# Substitutions in a minibinder against a Streptomyces restriction endonuclease

The target is a restriction endonuclease from Streptomyces.

Target sequence: MNLKRQPQPPEYPQYLSREEIQAATEEAIKHFCHPRLDHRELNDRLTAYLTALMLMVDHQMACRPHDPEHSSRGAALAQARWILDQPPARGCRAEAKRVHALSVRVDDLLRYLPRDERCPTR

Starting binder, the first template: MREVTEEELELFVEVLMESNYEWIRYILVESPKEEILSREFVERLIEEFGKQVLEGGEEAKRLREDLIEVLREYLEKFGDSEIAKRVLKELENA

Co-folded model of the target and the binder:
């Protein structure tokens, strides 16, 4: 009989890897300095990381409304939302600038990612 | 040797003005160390970026602090650069 428990779908995004995200932002810096590289793949990856980090920070703000960093979290979210709301980049120059802007916003939100999943927050 | 276009210089300066410490350090220190950007181009970047940071006054305080640290590392790595020394001195006195 298998009616007593059904698995619940995850309601919250999965574990985020600081190292994986930092590798992407480091790759963005290196790609920017190499003029012949295609920025579209990095744009997509950085957008995905930024979106995931924004969900994490949004959740933190809902769970910790009295945290001393509540206001700084809100400001960082607003800056990230503004970048994502900009029109799609058209042309090589605009694409490179967007990858840079995404990278900077990702780095900004990384400060709110817990340092180690097995240890207390940083 | 290919001459740096003013369009490329302008793009990098615009990016640097919007950058965090890691971007500034990589472009000015690591990229010439790895020979990804030429020392000649980076020297021009230091000059133009430094000029804009100085003109930014108090609103550019974070950039000024970051650039001071990066230029100290640059001079430690590459030895004497008249442009980097001049810009560093101007930033420290701002």
């Amino acid at each position: 009989m298998n009616l007593k428990r059904q698995p619940q779908p995850p309601e919250y995004p999965q574990y985020l890897s600081r190292e994986e995200i930092q590798a992407a932002t480091e790759e963005a810096i290196k790609h920017f300095c190499h003029p012949r590289l295609d920025h579209r793949e990095l744009n997509d990856r950085l957008t995905a990381y930024l979106t995931a980090l924004m969900l994490m920070v949004d959740h933190q703000m809902a769970c910790r409304p009295h945290d001393p960093e509540h206001s700084s979290r809100g400001a960082a979210l607003a800056q990230a939302r503004w970048i994502l709301d900009q029109p799609p980049a058209r042309g090589c120059r605009a694409e490179a600038k967007r990858v840079h802007a995404l990278s900077v916003r990702v780095d900004d939100l990384l400060r709110y990612l817990p340092r180690d999943e097995r240890c207390p927050t940083r | 040797m290919r001459e740096v276009t003013e369009e490329e210089l302008e793009l990098f300066v615009e990016v640097l003005m919007e950058s965090n410490y890691e971007w500034i350090r990589y472009i000015l220190v690591e990229s010439p160390k790895e020979e990804i950007l030429s020392r000649e181009f980076v020297e021009r970047l230091i000059e133009e970026f430094g000029k804009q940071v100085l003109e930014g006054g108090e609103e550019a305080k974070r950039l000024r602090e970051d650039l001071i640290e990066v230029l100290r590392e640059y001079l430690e790595k590459f030895g004497d650069s008249e442009i980097a020394k001049r810009v560093l001195k101007e930033l420290e006195n701002a």

All structures and binding changes here are computational predictions, not experimental observations.

## Round 1: F12Y/I27V

Binder F12, in helix 1, rests against target F32 and C33, while I27 in helix 2 only grazes that cysteine. With F12Y/I27V, predicted affinity is lower, and the template stays. Y12 keeps its packing with target F32 and hydrogen-bonds to its backbone, but leaves C33. Poorer coverage of the cysteine may matter, though either substitution could be responsible.

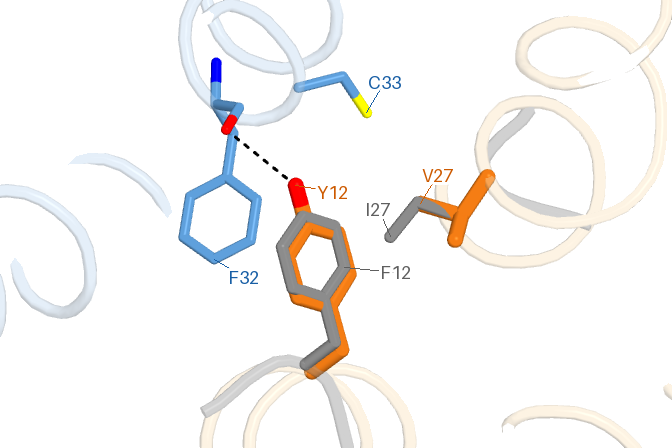
F12Y/I27V, with old side chains gray, new ones orange, and target F32 and C33 blue. Throughout, dashed lines are the polar contacts of just the one model drawn; some don't hold up in repeat predictions, and the text doesn't count them.

## Round 2: E7Q/E14T

Both substitutions neutralize helix 1 glutamates: E7 brushes target R93, and E14 forms salt bridges with target R93 and K97. The result is a large predicted loss. The model cannot place the variant reliably, plausibly because a short, uncharged threonine cannot pair with that basic patch.

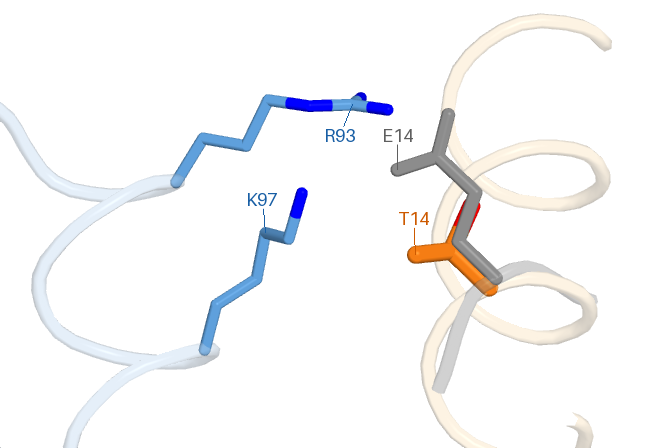
E14T overlaid on the template's pose, beside target R93 and K97.

## Round 3: V15L/W23S

Binder V15, in helix 1, sits against target F32 and H100. W23, in helix 2, nestles among target A28, I29, F32, H100 and S103, hydrogen-bonding to the serine. V15L/W23S is predicted to bind far more weakly. No dependable complex emerges. Serine probably leaves the tryptophan's space empty, and leucine may fit poorly too.

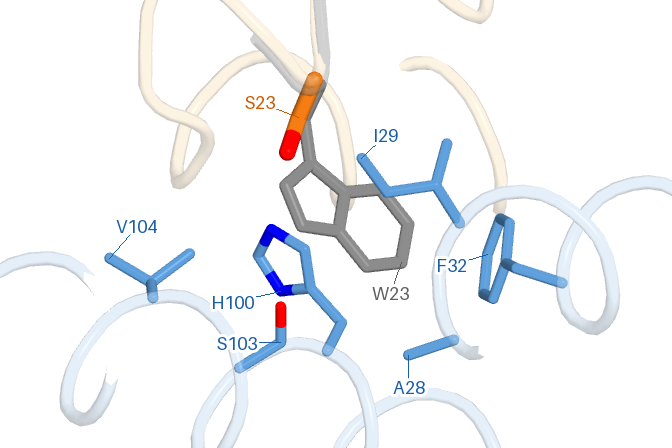
W23S overlaid on the template's pose, among target A28, I29, F32, H100 and S103.

## Round 4: E7K/F12A/V15I

These helix 1 substitutions reverse a charge near target R93, remove the ring against target F32 and C33, and enlarge the valine beside target H100. By the model, the variant is much less likely to bind. Its placement is uncertain, but losing the ring's hydrophobic surface is a reasonable suspect.

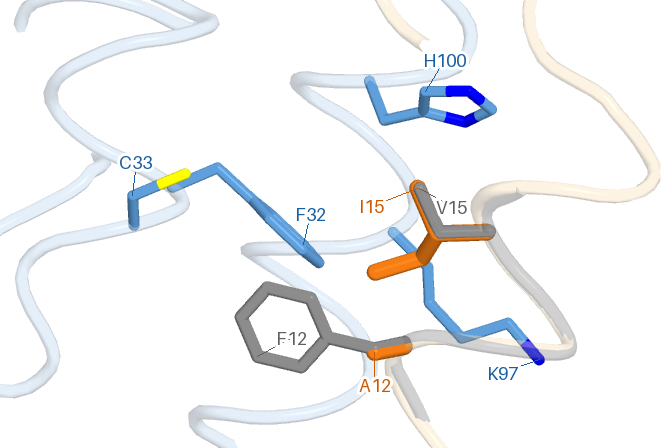
F12A/V15I overlaid on the template's pose, with target F32, C33, K97 and H100.

## Round 5: Y26F/E35R

Binder Y26, in helix 2, lies across target I29, K30 and C33, whereas the binder's loop residue E35 has no lasting partner. Predicted affinity falls with Y26F/E35R. F26 retains target I29 and K30 but gives up C33, which binder L37 now covers. The missing hydroxyl or the reversed charge could account for the loss.

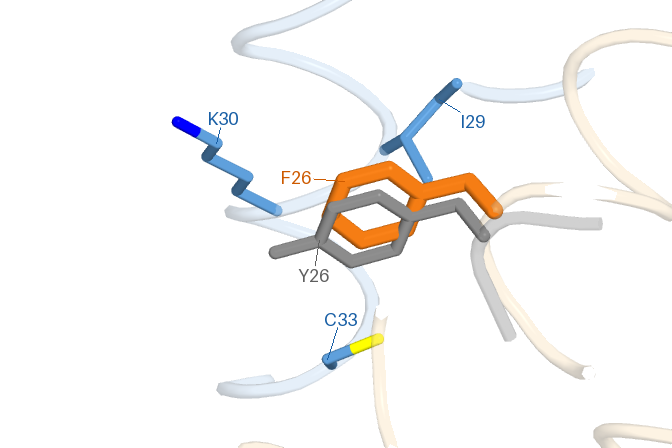
Y26F beside target I29, K30 and C33.

## Round 6: F12W/Y26F/I36A

Binder F12, Y26 and loop residue I36 surround target C33, with I36 also reaching target H34. Replacing them together brings a large predicted loss. The model finds no convincing arrangement. A bulkier ring on one side and a shortened side chain on another may spoil the fit around the cysteine.

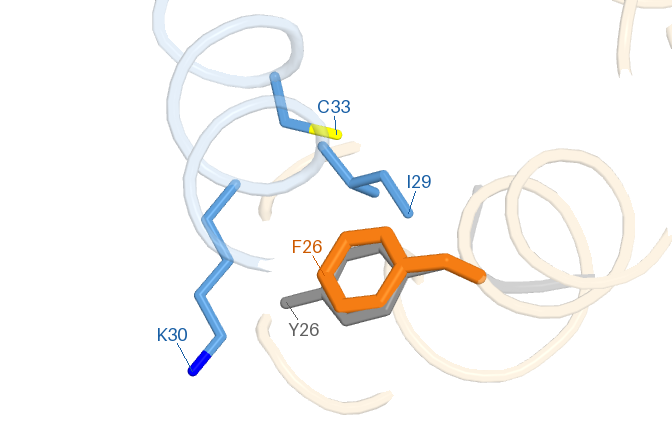
The Y26F substitution, with target I29, K30 and C33.

## Round 7: L11E/L37W

Binder L11, in helix 1, leans on target F32, R93 and K97, and L37, in a binder loop, skims target C33. L11E/L37W has much lower predicted affinity. W37 does settle against the cysteine, but E11 loses target F32 and scarcely reaches R93 and K97. Despite those nearby positive charges, position 11 seems to need a hydrophobic side chain, perhaps to meet their aliphatic stems.

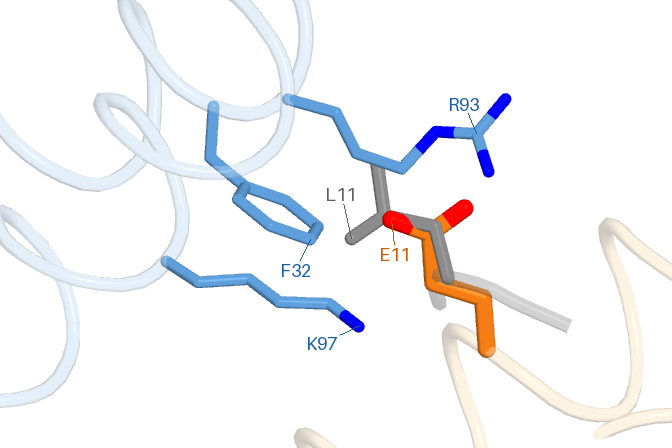
L11E beside target F32, R93 and K97.

## Round 8: E14P/E18Y/Y26W

This round replaces binder E14, which pairs with target R93 and K97; E18, in helix 1 at the edge of target H100 and V104; and Y26, against target I29, K30 and C33. The variant is predicted to bind much more weakly.

P14 makes no stable contact, Y18 stays marginal, and W26 cedes target C33 to binder L37. Binder L11 also loses target R93. Proline removes the salt bridges and may distort helix 1.

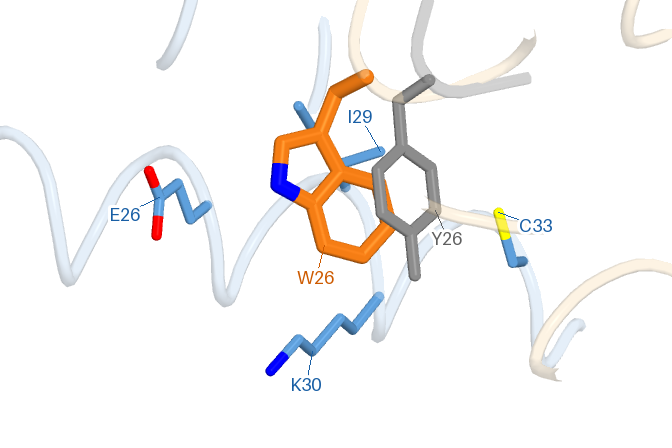
Y26W with target E26, I29, K30 and C33.

## Round 9: E3K/V4M

E3 and V4 lie in the binder's N-terminal loop, without persistent target contacts. E3K/V4M gives a predicted gain and becomes the template. Neither K3 nor M4 engages the target, so their contacts do not explain the improvement.

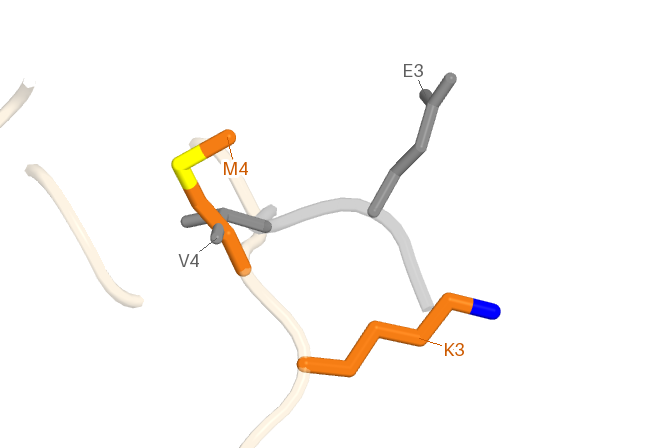
E3K/V4M, with the old binder overlaid on the new pose and no target residue near enough to draw.

## Round 10: V15Q/S19N/Y26F

Target H100 hydrogen-bonds with the backbone of binder V15 and with binder S19, in the loop after helix 1. Binder Y26 covers target I29, K30 and C33. Predicted affinity is far lower with V15Q/S19N/Y26F. There is no trustworthy pose to inspect, but longer polar side chains may disturb the fit around the histidine.

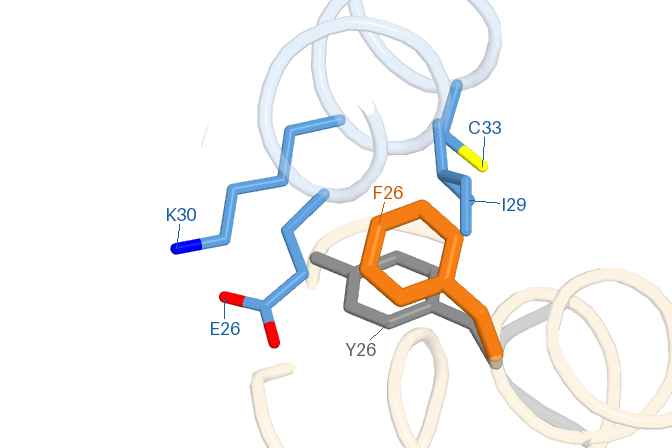
Y26F overlaid on the template's pose, near target E26, I29, K30 and C33.

## Round 11: S19A/N20S/Y26F

Binder loop residues S19 and N20 hydrogen-bond to target H100 and D107, respectively, and change here along with Y26. A large predicted loss follows. A19 only brushes the histidine, S20 holds no partner, and binder V15 loses its backbone bond to target H100. F26 keeps the tyrosine's packing partners, which points to the lost hydrogen bonds as the likelier cause.

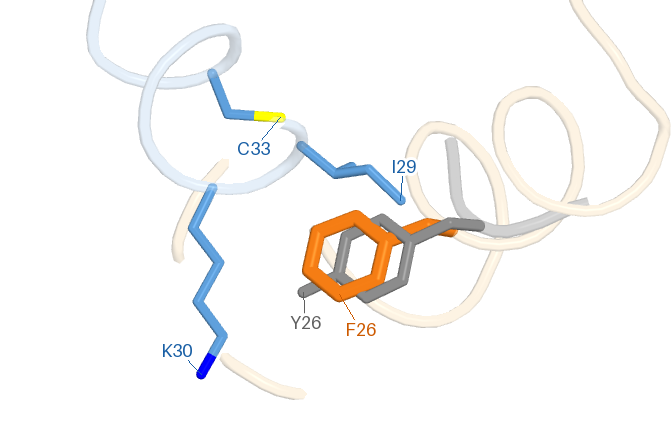
Y26F shown against target I29, K30 and C33.

## Round 12: L11Q/L37Q

In this template, binder L11 contacts target F32, R93 and K97, and binder L37 rests on target C33. Turning both into glutamine makes binding much less likely, by the model. The variant has no well-defined placement. As in round 7, a polar side chain may be a poor replacement for leucine's hydrophobic packing.

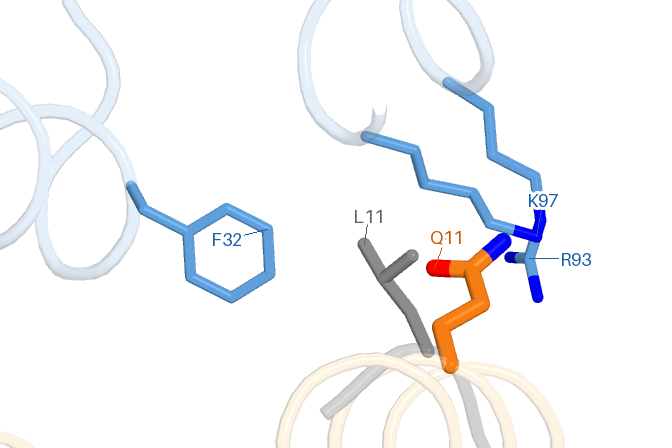
L11Q overlaid on the template's pose, with target F32, R93 and K97.

## Round 13: E18F/E22K/E69D

Binder E18 lightly touches target H100 and V104, E22 in helix 2 grazes target I29, and E69 in helix 4 has no regular target contact. E18F/E22K/E69D is predicted to bind more tightly and is carried forward as the template.

K22 forms a salt bridge with target D107, hydrogen-bonds to target T25 and lies along target I29. F18 remains peripheral and D69 unengaged. Lysine, with its long carbon chain and positive tip, offers a plausible explanation, although it is not tested alone.

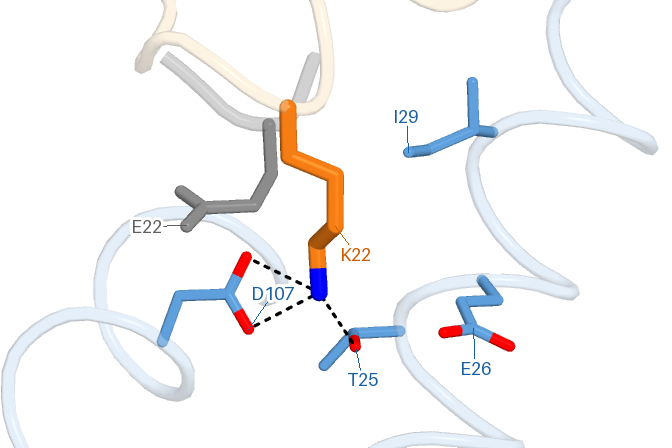
E22K among target T25, E26, I29 and D107.

## Round 14: E8D/F12Y

In binder helix 1, E8 has no consistent target partner, while F12 meets target F32 and C33. Predicted affinity is higher with E8D/F12Y, and the template takes both substitutions. D8 stays out of contact, and Y12 packs only against target F32, leaving the gain unexplained by contacts. F12Y was part of a predicted loss in round 1, so the accompanying substitution or the changed template probably matters.

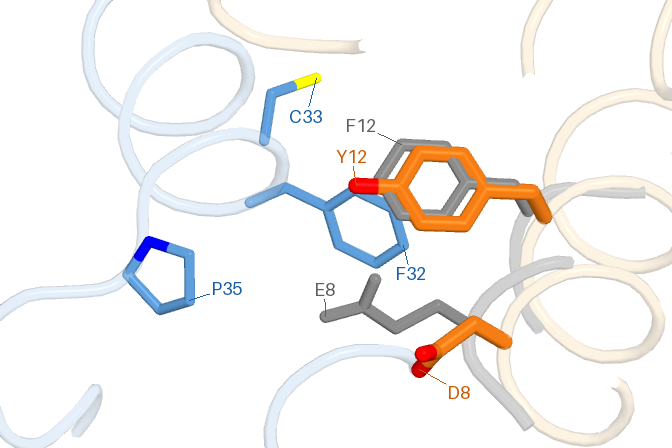
E8D/F12Y with target F32, C33 and P35.

## Round 15: F18H/S19W/I27V

Binder S19 hydrogen-bonds to target H100. Binder F18 makes glancing contact with target H100 and V104, as binder I27 does with target C33. The three substitutions produce a large predicted loss. The model settles on no clear complex. Tryptophan may be too bulky to take over serine's role in the loop.

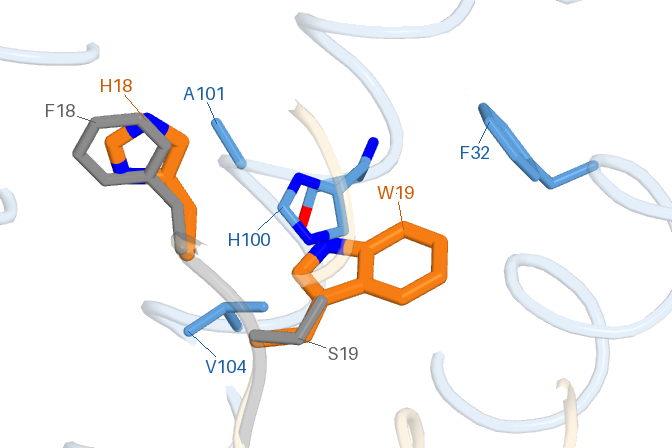
F18H/S19W overlaid on the template's pose, near target F32, H100, A101 and V104.

## Round 16: V15N/I27V

Binder V15 fits against target F32 and H100, and binder I27 just reaches target C33. V15N/I27V is predicted to bind far more weakly, so the template stands. The new contacts cannot be assigned with confidence. Asparagine's polar amide may suit the aromatic surface poorly, though I27V could contribute.

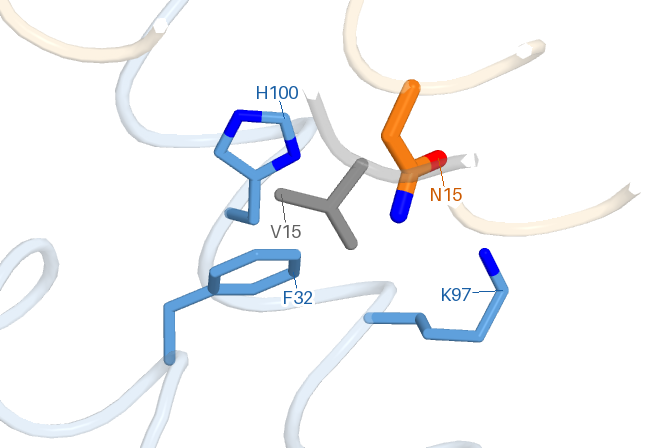
V15N beside target F32, K97 and H100.

## The design with E3K/V4M/E8D/F12Y/E18F/E22K/E69D

The best design is the template from round 14, which also carries the substitutions of rounds 9 and 13. Its predicted affinity is much higher than the starting binder's, and its interface is modelled with confidence.

Final sequence: MRKMTEEDLELYVEVLMFSNYKWIRYILVESPKEEILSREFVERLIEEFGKQVLEGGEEAKRLREDLIDVLREYLEKFGDSEIAKRVLKELENA

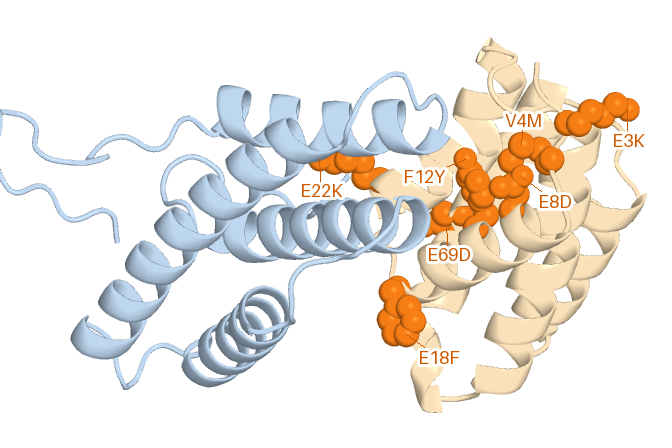
The final complex, with the target pale blue, the binder pale orange and side chains that differ from the start as orange spheres.

## What this target wants from a binder

The predictions favor hydrophobic coverage of target F32 and its neighbors. On the binder, that means leucine at 11, phenylalanine or tyrosine at 12, a compact valine at 15 and tryptophan at 23, with Y26 and I36 extending the surface over target C33.

Around this core, they favor complementary polar groups. Binder E14 pairs with target R93 and K97, and binder E10 also bridges to that arginine in the final complex. Binder S19 and N20 supply hydrogen bonds to target H100 and D107, while a lysine at binder position 22 reaches target D107 and T25.

The model disfavors variants that put polar residues at binder positions 11 or 15, remove the charge at 14, strip the rings from 12 or 23, or alter the loop at 19 and 20. Every variant replacing binder V15, Y26 or I27 also shows a predicted loss, even with similar side chains. Because substitutions always come in groups here, these preferences for individual positions remain inferences.